Biochemist: The target is a YlbF family regulator from a Syntrophomonadaceae bacterium: MSVFQKAKELALEIKQSQEYQEVRRTGQDVQNNEEARQIVEDIQNAQAQIEFFQNSGMPPSEEQIEEFNNIRLKMQGNSLIQAYLKAQDDYSQLMQQINQSISDEVNN

The starting nanobody, numbered sequentially along its chain, is: EVQLVESGGGLVQAGGSLRLSCAASGSISSVLFIGWYRQAPGKQRVVVASIFINGFKLYSNSVKGRFTISRDNAKNTVYLQMNSLKPEDTAVYYCWLRTESKEFYWGQGTQVTVSS

Structure prediction before any mutation:
Amino acid sequence: MSVFQKAKELALEIKQSQEYQEVRRTGQDVQNNEEARQIVEDIQNAQAQIEFFQNSGMPPSEEQIEEFNNIRLKMQGNSLIQAYLKAQDDYSQLMQQINQSISDEVNN
Amino acid sequence: EVQLVESGGGLVQAGGSLRLSCAASGSISSVLFIGWYRQAPGKQRVVVASIFINGFKLYSNSVKGRFTISRDNAKNTVYLQMNSLKPEDTAVYYCWLRTESKEFYWGQGTQVTVSS
């Protein structure tokens, strides 16, 4: 059995994890909700504006910071987005632990 | 380090189609999300479409139903299929991504021009 076949088997086990299933379920809930989608789009646009000015060597304006913070408040008040963010964080922690375990074994 | 290279832009008639590609150097599996932004002349960059880990996708309302974002892990490439193009879609299209380590990367952009 090849290294690549073992990697596929690991991927199948990851897909069975509660963390993977929750990030898929909560992501679908956000995708199916117009208000949640609009808030995510708004935060992505606001973040892109801030990143654009910082890459140009300019600090974001007070108006841009206030707009970003207002959208963050909407995001914090949306239960679908908050569930997705928690599920995403849990899944990222699982993947970090898996990657660390692989690295530890390879380097021993 | 991640480097992004966009391709597939060009001139197309209204109602036509284009497929944009964004090739990422490095492992795309470490990507938290990757997406497409566009900047029309005289306007700010705005989100067009994003794909998140595990395949969750987000589209702006102006392109929903016409554009499709997809990912090919074997080629470390993200695509934007753009159908039913309108003159309002004329812009420079940028690929961008965020890694799990919170780094942002932007491509240099590819021009899409839709003539009436």

Structural biologist: Every structure and outcome here is a computed prediction, with no measurements involved.

Biochemist: What does F56Y in CDR2 do?

Structural biologist: It scores far below the starting design. The binder's Phe56 rests against target Gly27 and Gln31, whereas tyrosine yields no reliable pose. Glycine leaves the helix backbone exposed, so the ring may lie too close to accommodate an added hydroxyl.

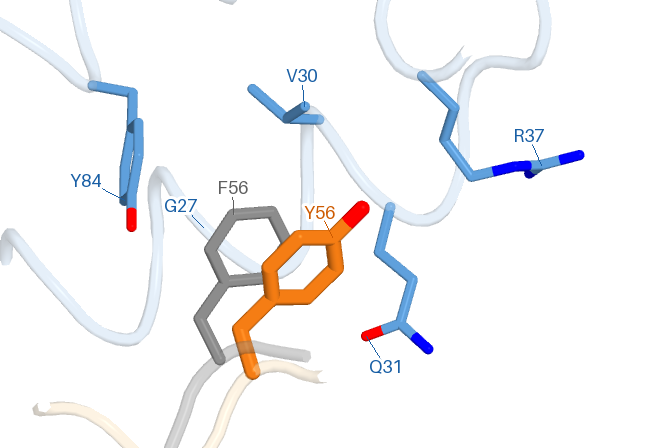
F56Y near target Gly27 and Gln31, with the old side chain gray, the new one orange and target residues blue. The close-ups each come from a single predicted structure, whose polar contacts are dashed; a bond that most other predictions lack is treated as absent in the text.

Biochemist: And F52S, in the same loop?

Structural biologist: Predicted binding is weaker. The binder's Phe52 only grazes target Val40, Gln44 and Tyr84, yet with serine the complex becomes uncertain. The ring may fill space or support the loop.

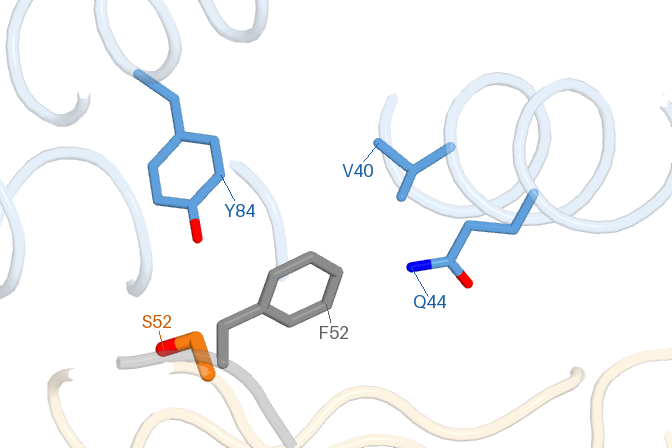
F52S beside target Val40, Gln44 and Tyr84.

Biochemist: How does F56Q fare?

Structural biologist: Predicted affinity falls sharply. A flexible amide replaces the flat ring lying on target Gly27 and Gln31. It may fit that patch poorly, though there is no dependable pose to check.

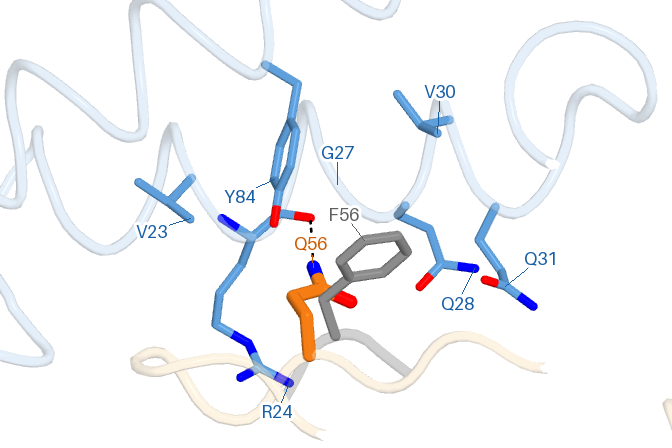
F56Q with target Gly27, Gln31 and Tyr84.

Biochemist: What about histidine there, F56H?

Structural biologist: This also scores far below the start, and its placement is unclear. Histidine's smaller, polar ring apparently cannot stand in for phenylalanine against target Gly27 and Gln31, so aromaticity alone seems insufficient.

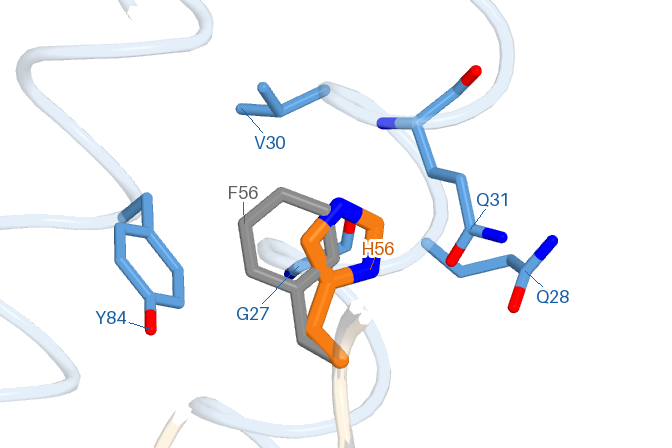
F56H laid onto the earlier design's pose, near target Gly27 and Gln31.

Biochemist: And leucine, F56L?

Structural biologist: It scores about level with the start, so the swap is not kept. Leucine still meets target Gly27 but no longer Gln31. Binder Trp106 gains packing against target Ala48, while binder Leu32, Ile53 and Asn54 lose theirs against target Gln88, Tyr91 and Tyr20, respectively. A ring appears dispensable here.

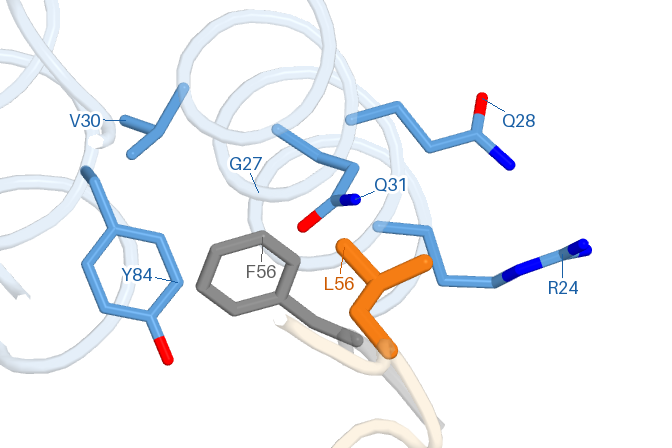
F56L among target Gly27, Val30, Gln31 and Tyr84.

Biochemist: What happens with F104E in CDR3?

Structural biologist: The swap is predicted to weaken binding. Binder Phe104 lies against target Gln47 and Glu51, and the variant has no trustworthy pose. Glutamate removes the ring and could be repelled by Glu51.

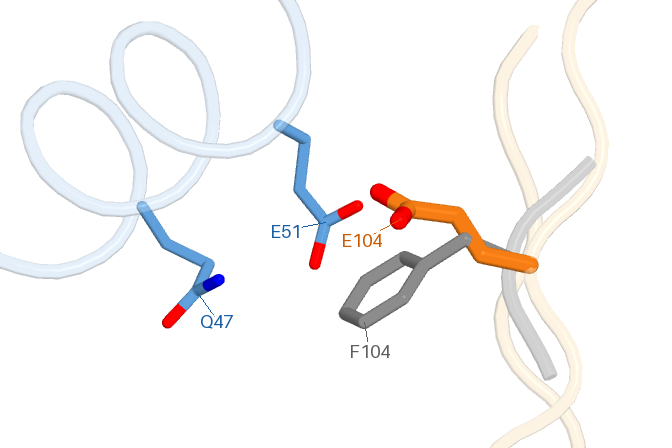
F104E superimposed on the earlier design's pose, with target Gln47 and Glu51.

Biochemist: Back in CDR2, what does F52I give?

Structural biologist: Predicted affinity falls, and the binding arrangement is unresolved. Isoleucine preserves hydrophobicity, so the shape of phenylalanine probably matters beside target Val40, Gln44 and Tyr84.

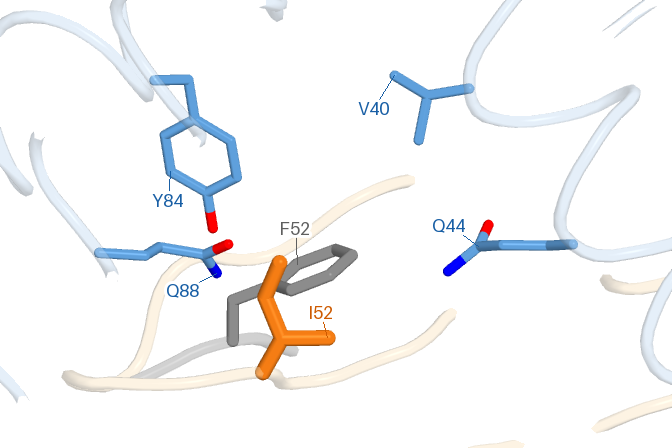
F52I near target Val40, Gln44, Tyr84 and Gln88.

Biochemist: How about Y59G/F104Q, spanning CDR2 and CDR3?

Structural biologist: The pair scores far below the start, without a convincing pose. Binder Tyr59 ordinarily just brushes target Glu41, while Phe104 covers target Gln47 and Glu51. Glycine may loosen CDR2 and glutamine may sacrifice packing, but their effects cannot be separated.

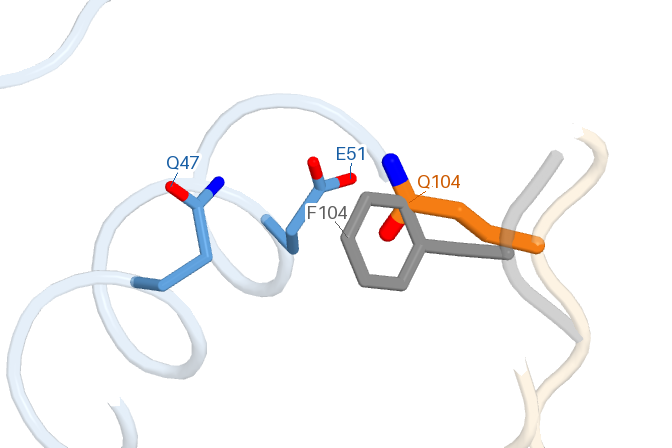
F104Q laid onto the earlier design's pose, beside target Gln47 and Glu51.

Biochemist: What does F33I do in CDR1?

Structural biologist: Predicted binding is weaker. Binder Phe33 hardly reaches target Gln44, and the isoleucine variant cannot be placed reliably, so the contacts do not explain the drop.

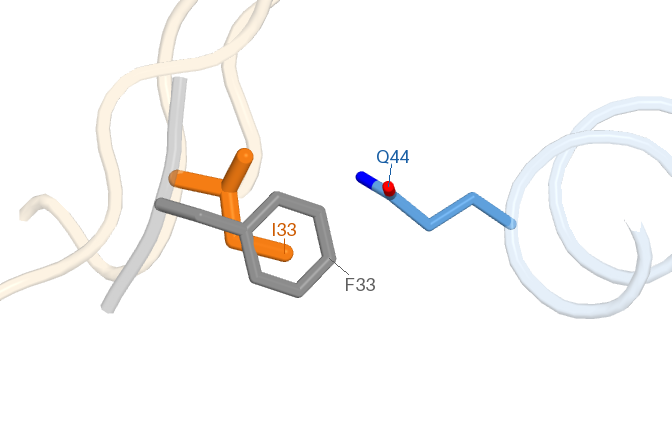
F33I next to target Gln44.

Biochemist: And its neighbor, L32N?

Structural biologist: That scores below the start. Binder Leu32 leans on target Gln88, and asparagine leaves the pose in doubt. Its polar amide may be a poor substitute for leucine's nonpolar surface.

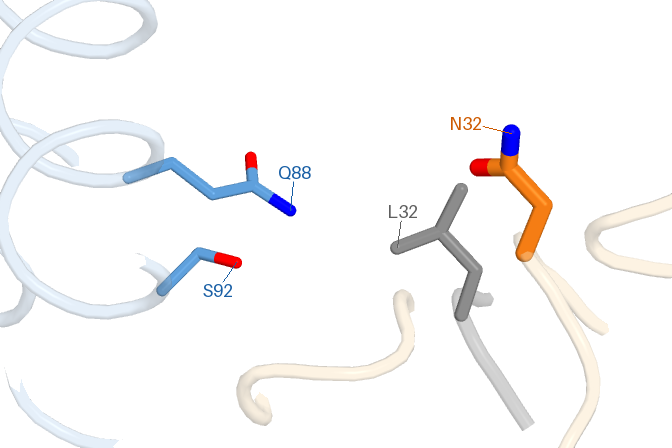
L32N with target Gln88 and Ser92.

Biochemist: What about L58G in CDR2?

Structural biologist: Predicted affinity falls steeply, and no clear pose emerges. Binder Leu58 sits against target Arg37 and Val40. Removing its side chain probably leaves a gap there and makes the backbone more flexible.

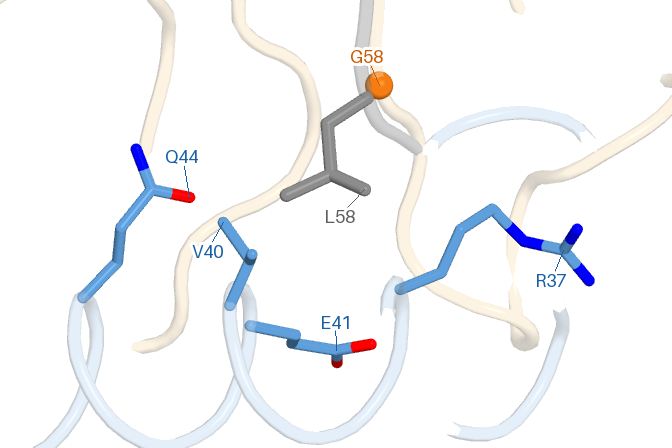
L58G overlaid on the earlier design's pose, near target Arg37 and Val40.

Biochemist: How does a larger ring fare, with F33W?

Structural biologist: It is predicted to weaken binding greatly. Phenylalanine's marginal contact with target Gln44 explains little, and tryptophan gives no reliable model of the complex. Its bulk might crowd neighboring binder residues.

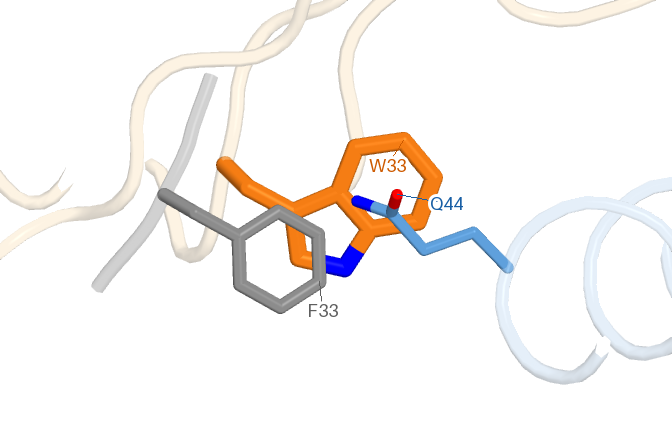
F33W beside target Gln44.

Biochemist: And F52Y?

Structural biologist: Predicted binding is much weaker, again with an uncertain pose. The extra hydroxyl may be hard to accommodate near target Val40, Gln44 and Tyr84. Together with serine and isoleucine, this suggests a close fit to phenylalanine.

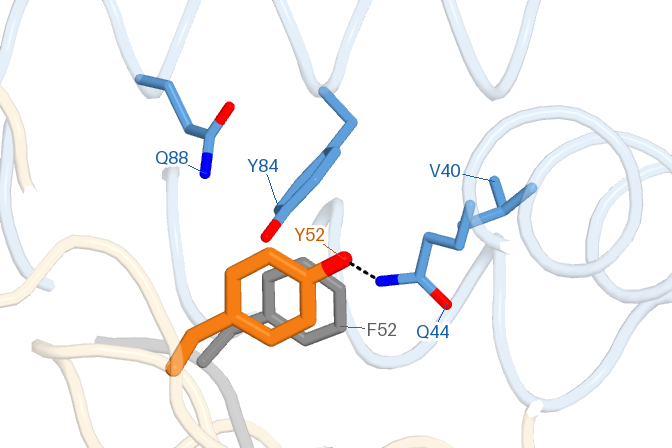
F52Y among target Val40, Gln44, Tyr84 and Gln88.

Biochemist: What does N54V do, also in CDR2?

Structural biologist: It scores above the start and becomes the best design so far. Binder Asn54 contacts target Tyr20 and Arg24, with a backbone hydrogen bond to Arg24. Valine loses that bond but keeps the packing and adds target Val23, suggesting that this patch suits a nonpolar side chain. Elsewhere, binder Ile53 gains contact with target Gln88, while binder Val47 stops packing against target Asn45.

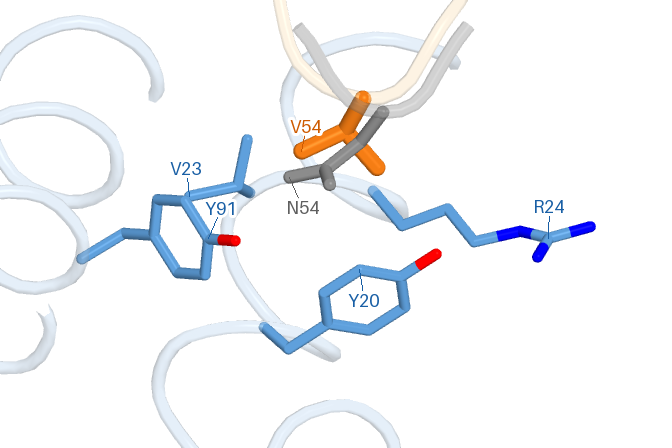
N54V with target Tyr20, Val23, Arg24 and Tyr91.

Biochemist: With Val54 in place, what about F56E?

Structural biologist: Predicted affinity is essentially unchanged, so Phe56 stays. In this background the ring meets target Gly27 and Tyr84, whereas glutamate lies against Tyr84 and hydrogen-bonds to it. Binder Val54 gains a backbone hydrogen bond to target Arg24, while binder Ile53 and Phe104 lose contact with target Gln88 and Gln47, respectively. The new bonds may offset the lost packing, so this position need not be hydrophobic.

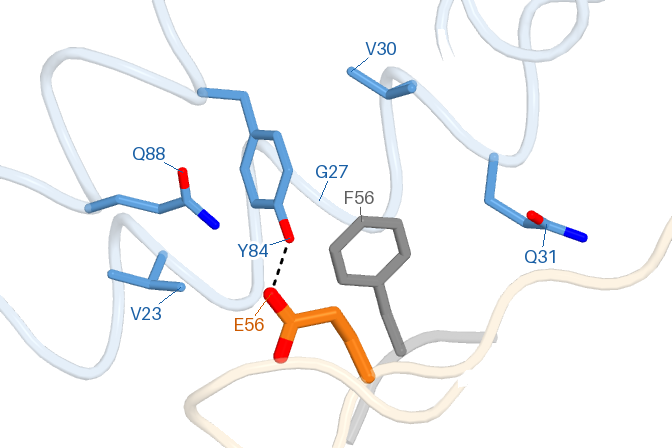
F56E near target Gly27, Val30 and Tyr84.

Biochemist: How does F33L/G55N fare, across CDR1 and CDR2?

Structural biologist: Predicted affinity rises over the best design so far, and both swaps are carried forward with N54V. Binder Leu33 only skims target Gln44, as phenylalanine does, and neither glycine nor asparagine at binder position 55 holds a steady target contact. Binder Tyr37 gains a hydrogen bond to the backbone of target Gln44, while binder Trp96 loses packing against target Ala48. The benefit may come indirectly from loop shape, and neither swap can take the credit alone.

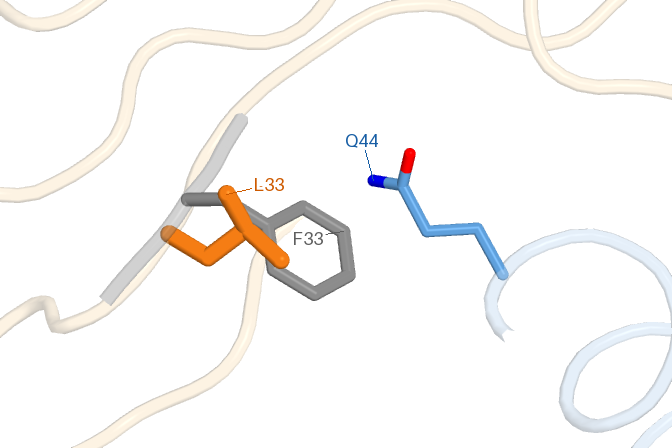
F33L alongside target Gln44.

Biochemist: And W96Y in CDR3?

Structural biologist: It is predicted to strengthen binding beyond the best design so far, and is kept. Binder Trp96 makes only glancing contact with target Gln44 and Glu51. Tyrosine settles against Glu51 and hydrogen-bonds to it, although binder Tyr37 loses its bond to the target backbone. A hydroxyl is a good donor to a carboxylate, which plausibly explains the gain.

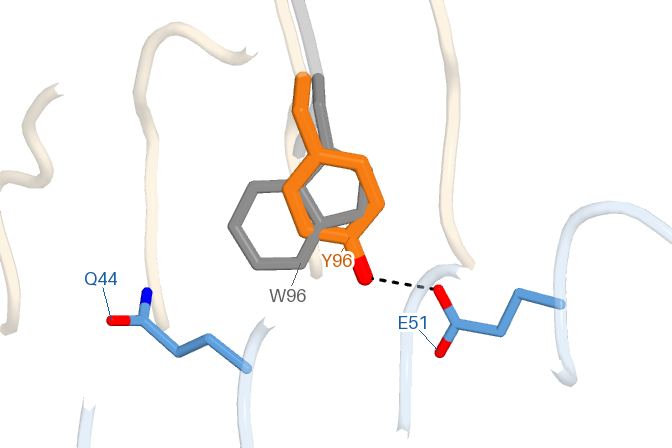
W96Y with target Gln44 and Glu51.

Biochemist: Which design is best overall?

Structural biologist: F33L/N54V/G55N/W96Y, which scores far above the start and has a confidently predicted interface: EVQLVESGGGLVQAGGSLRLSCAASGSISSVLLIGWYRQAPGKQRVVVASIFIVNFKLYSNSVKGRFTISRDNAKNTVYLQMNSLKPEDTAVYYCYLRTESKEFYWGQGTQVTVSS

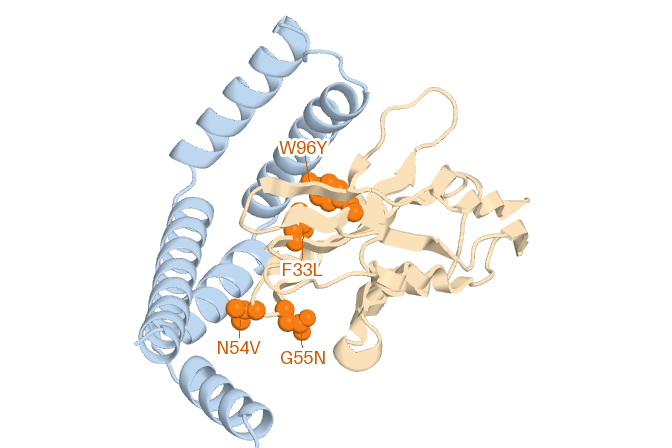
The whole final complex, with the target pale blue, the binder pale orange and side chains that differ from the start as orange spheres.

Biochemist: What does this target want from a binder?

Structural biologist: The predictions favor largely nonpolar CDR2 side chains against its helices. Binder Val54 meets target Tyr20, Val23, Arg24 and Tyr91, Ile53 meets target Gln88 and Tyr91, and Leu58 covers target Gln31, Arg37 and Val40. Binder Phe56 lies over target Gly27, Val30 and Tyr84, with leucine or glutamate about as good in the backgrounds tried.

Around target Glu51, they favor a hydrogen-bond donor at binder position 96, accompanied by a salt bridge from Arg98 and the ring of Phe104. The framework contributes too, with binder Tyr37 and Trp106 against target Ala48, though no swap tests them.

On the binder, they also favor keeping Phe52 and Leu32, and taking Leu33 together with Asn55. They disfavor tyrosine, glutamine or histidine at 56, glycine at 58, isoleucine or tryptophan at 33, and glutamate at 104. Even positions with little direct contact, such as 33 and 52, appear sensitive to side-chain shape.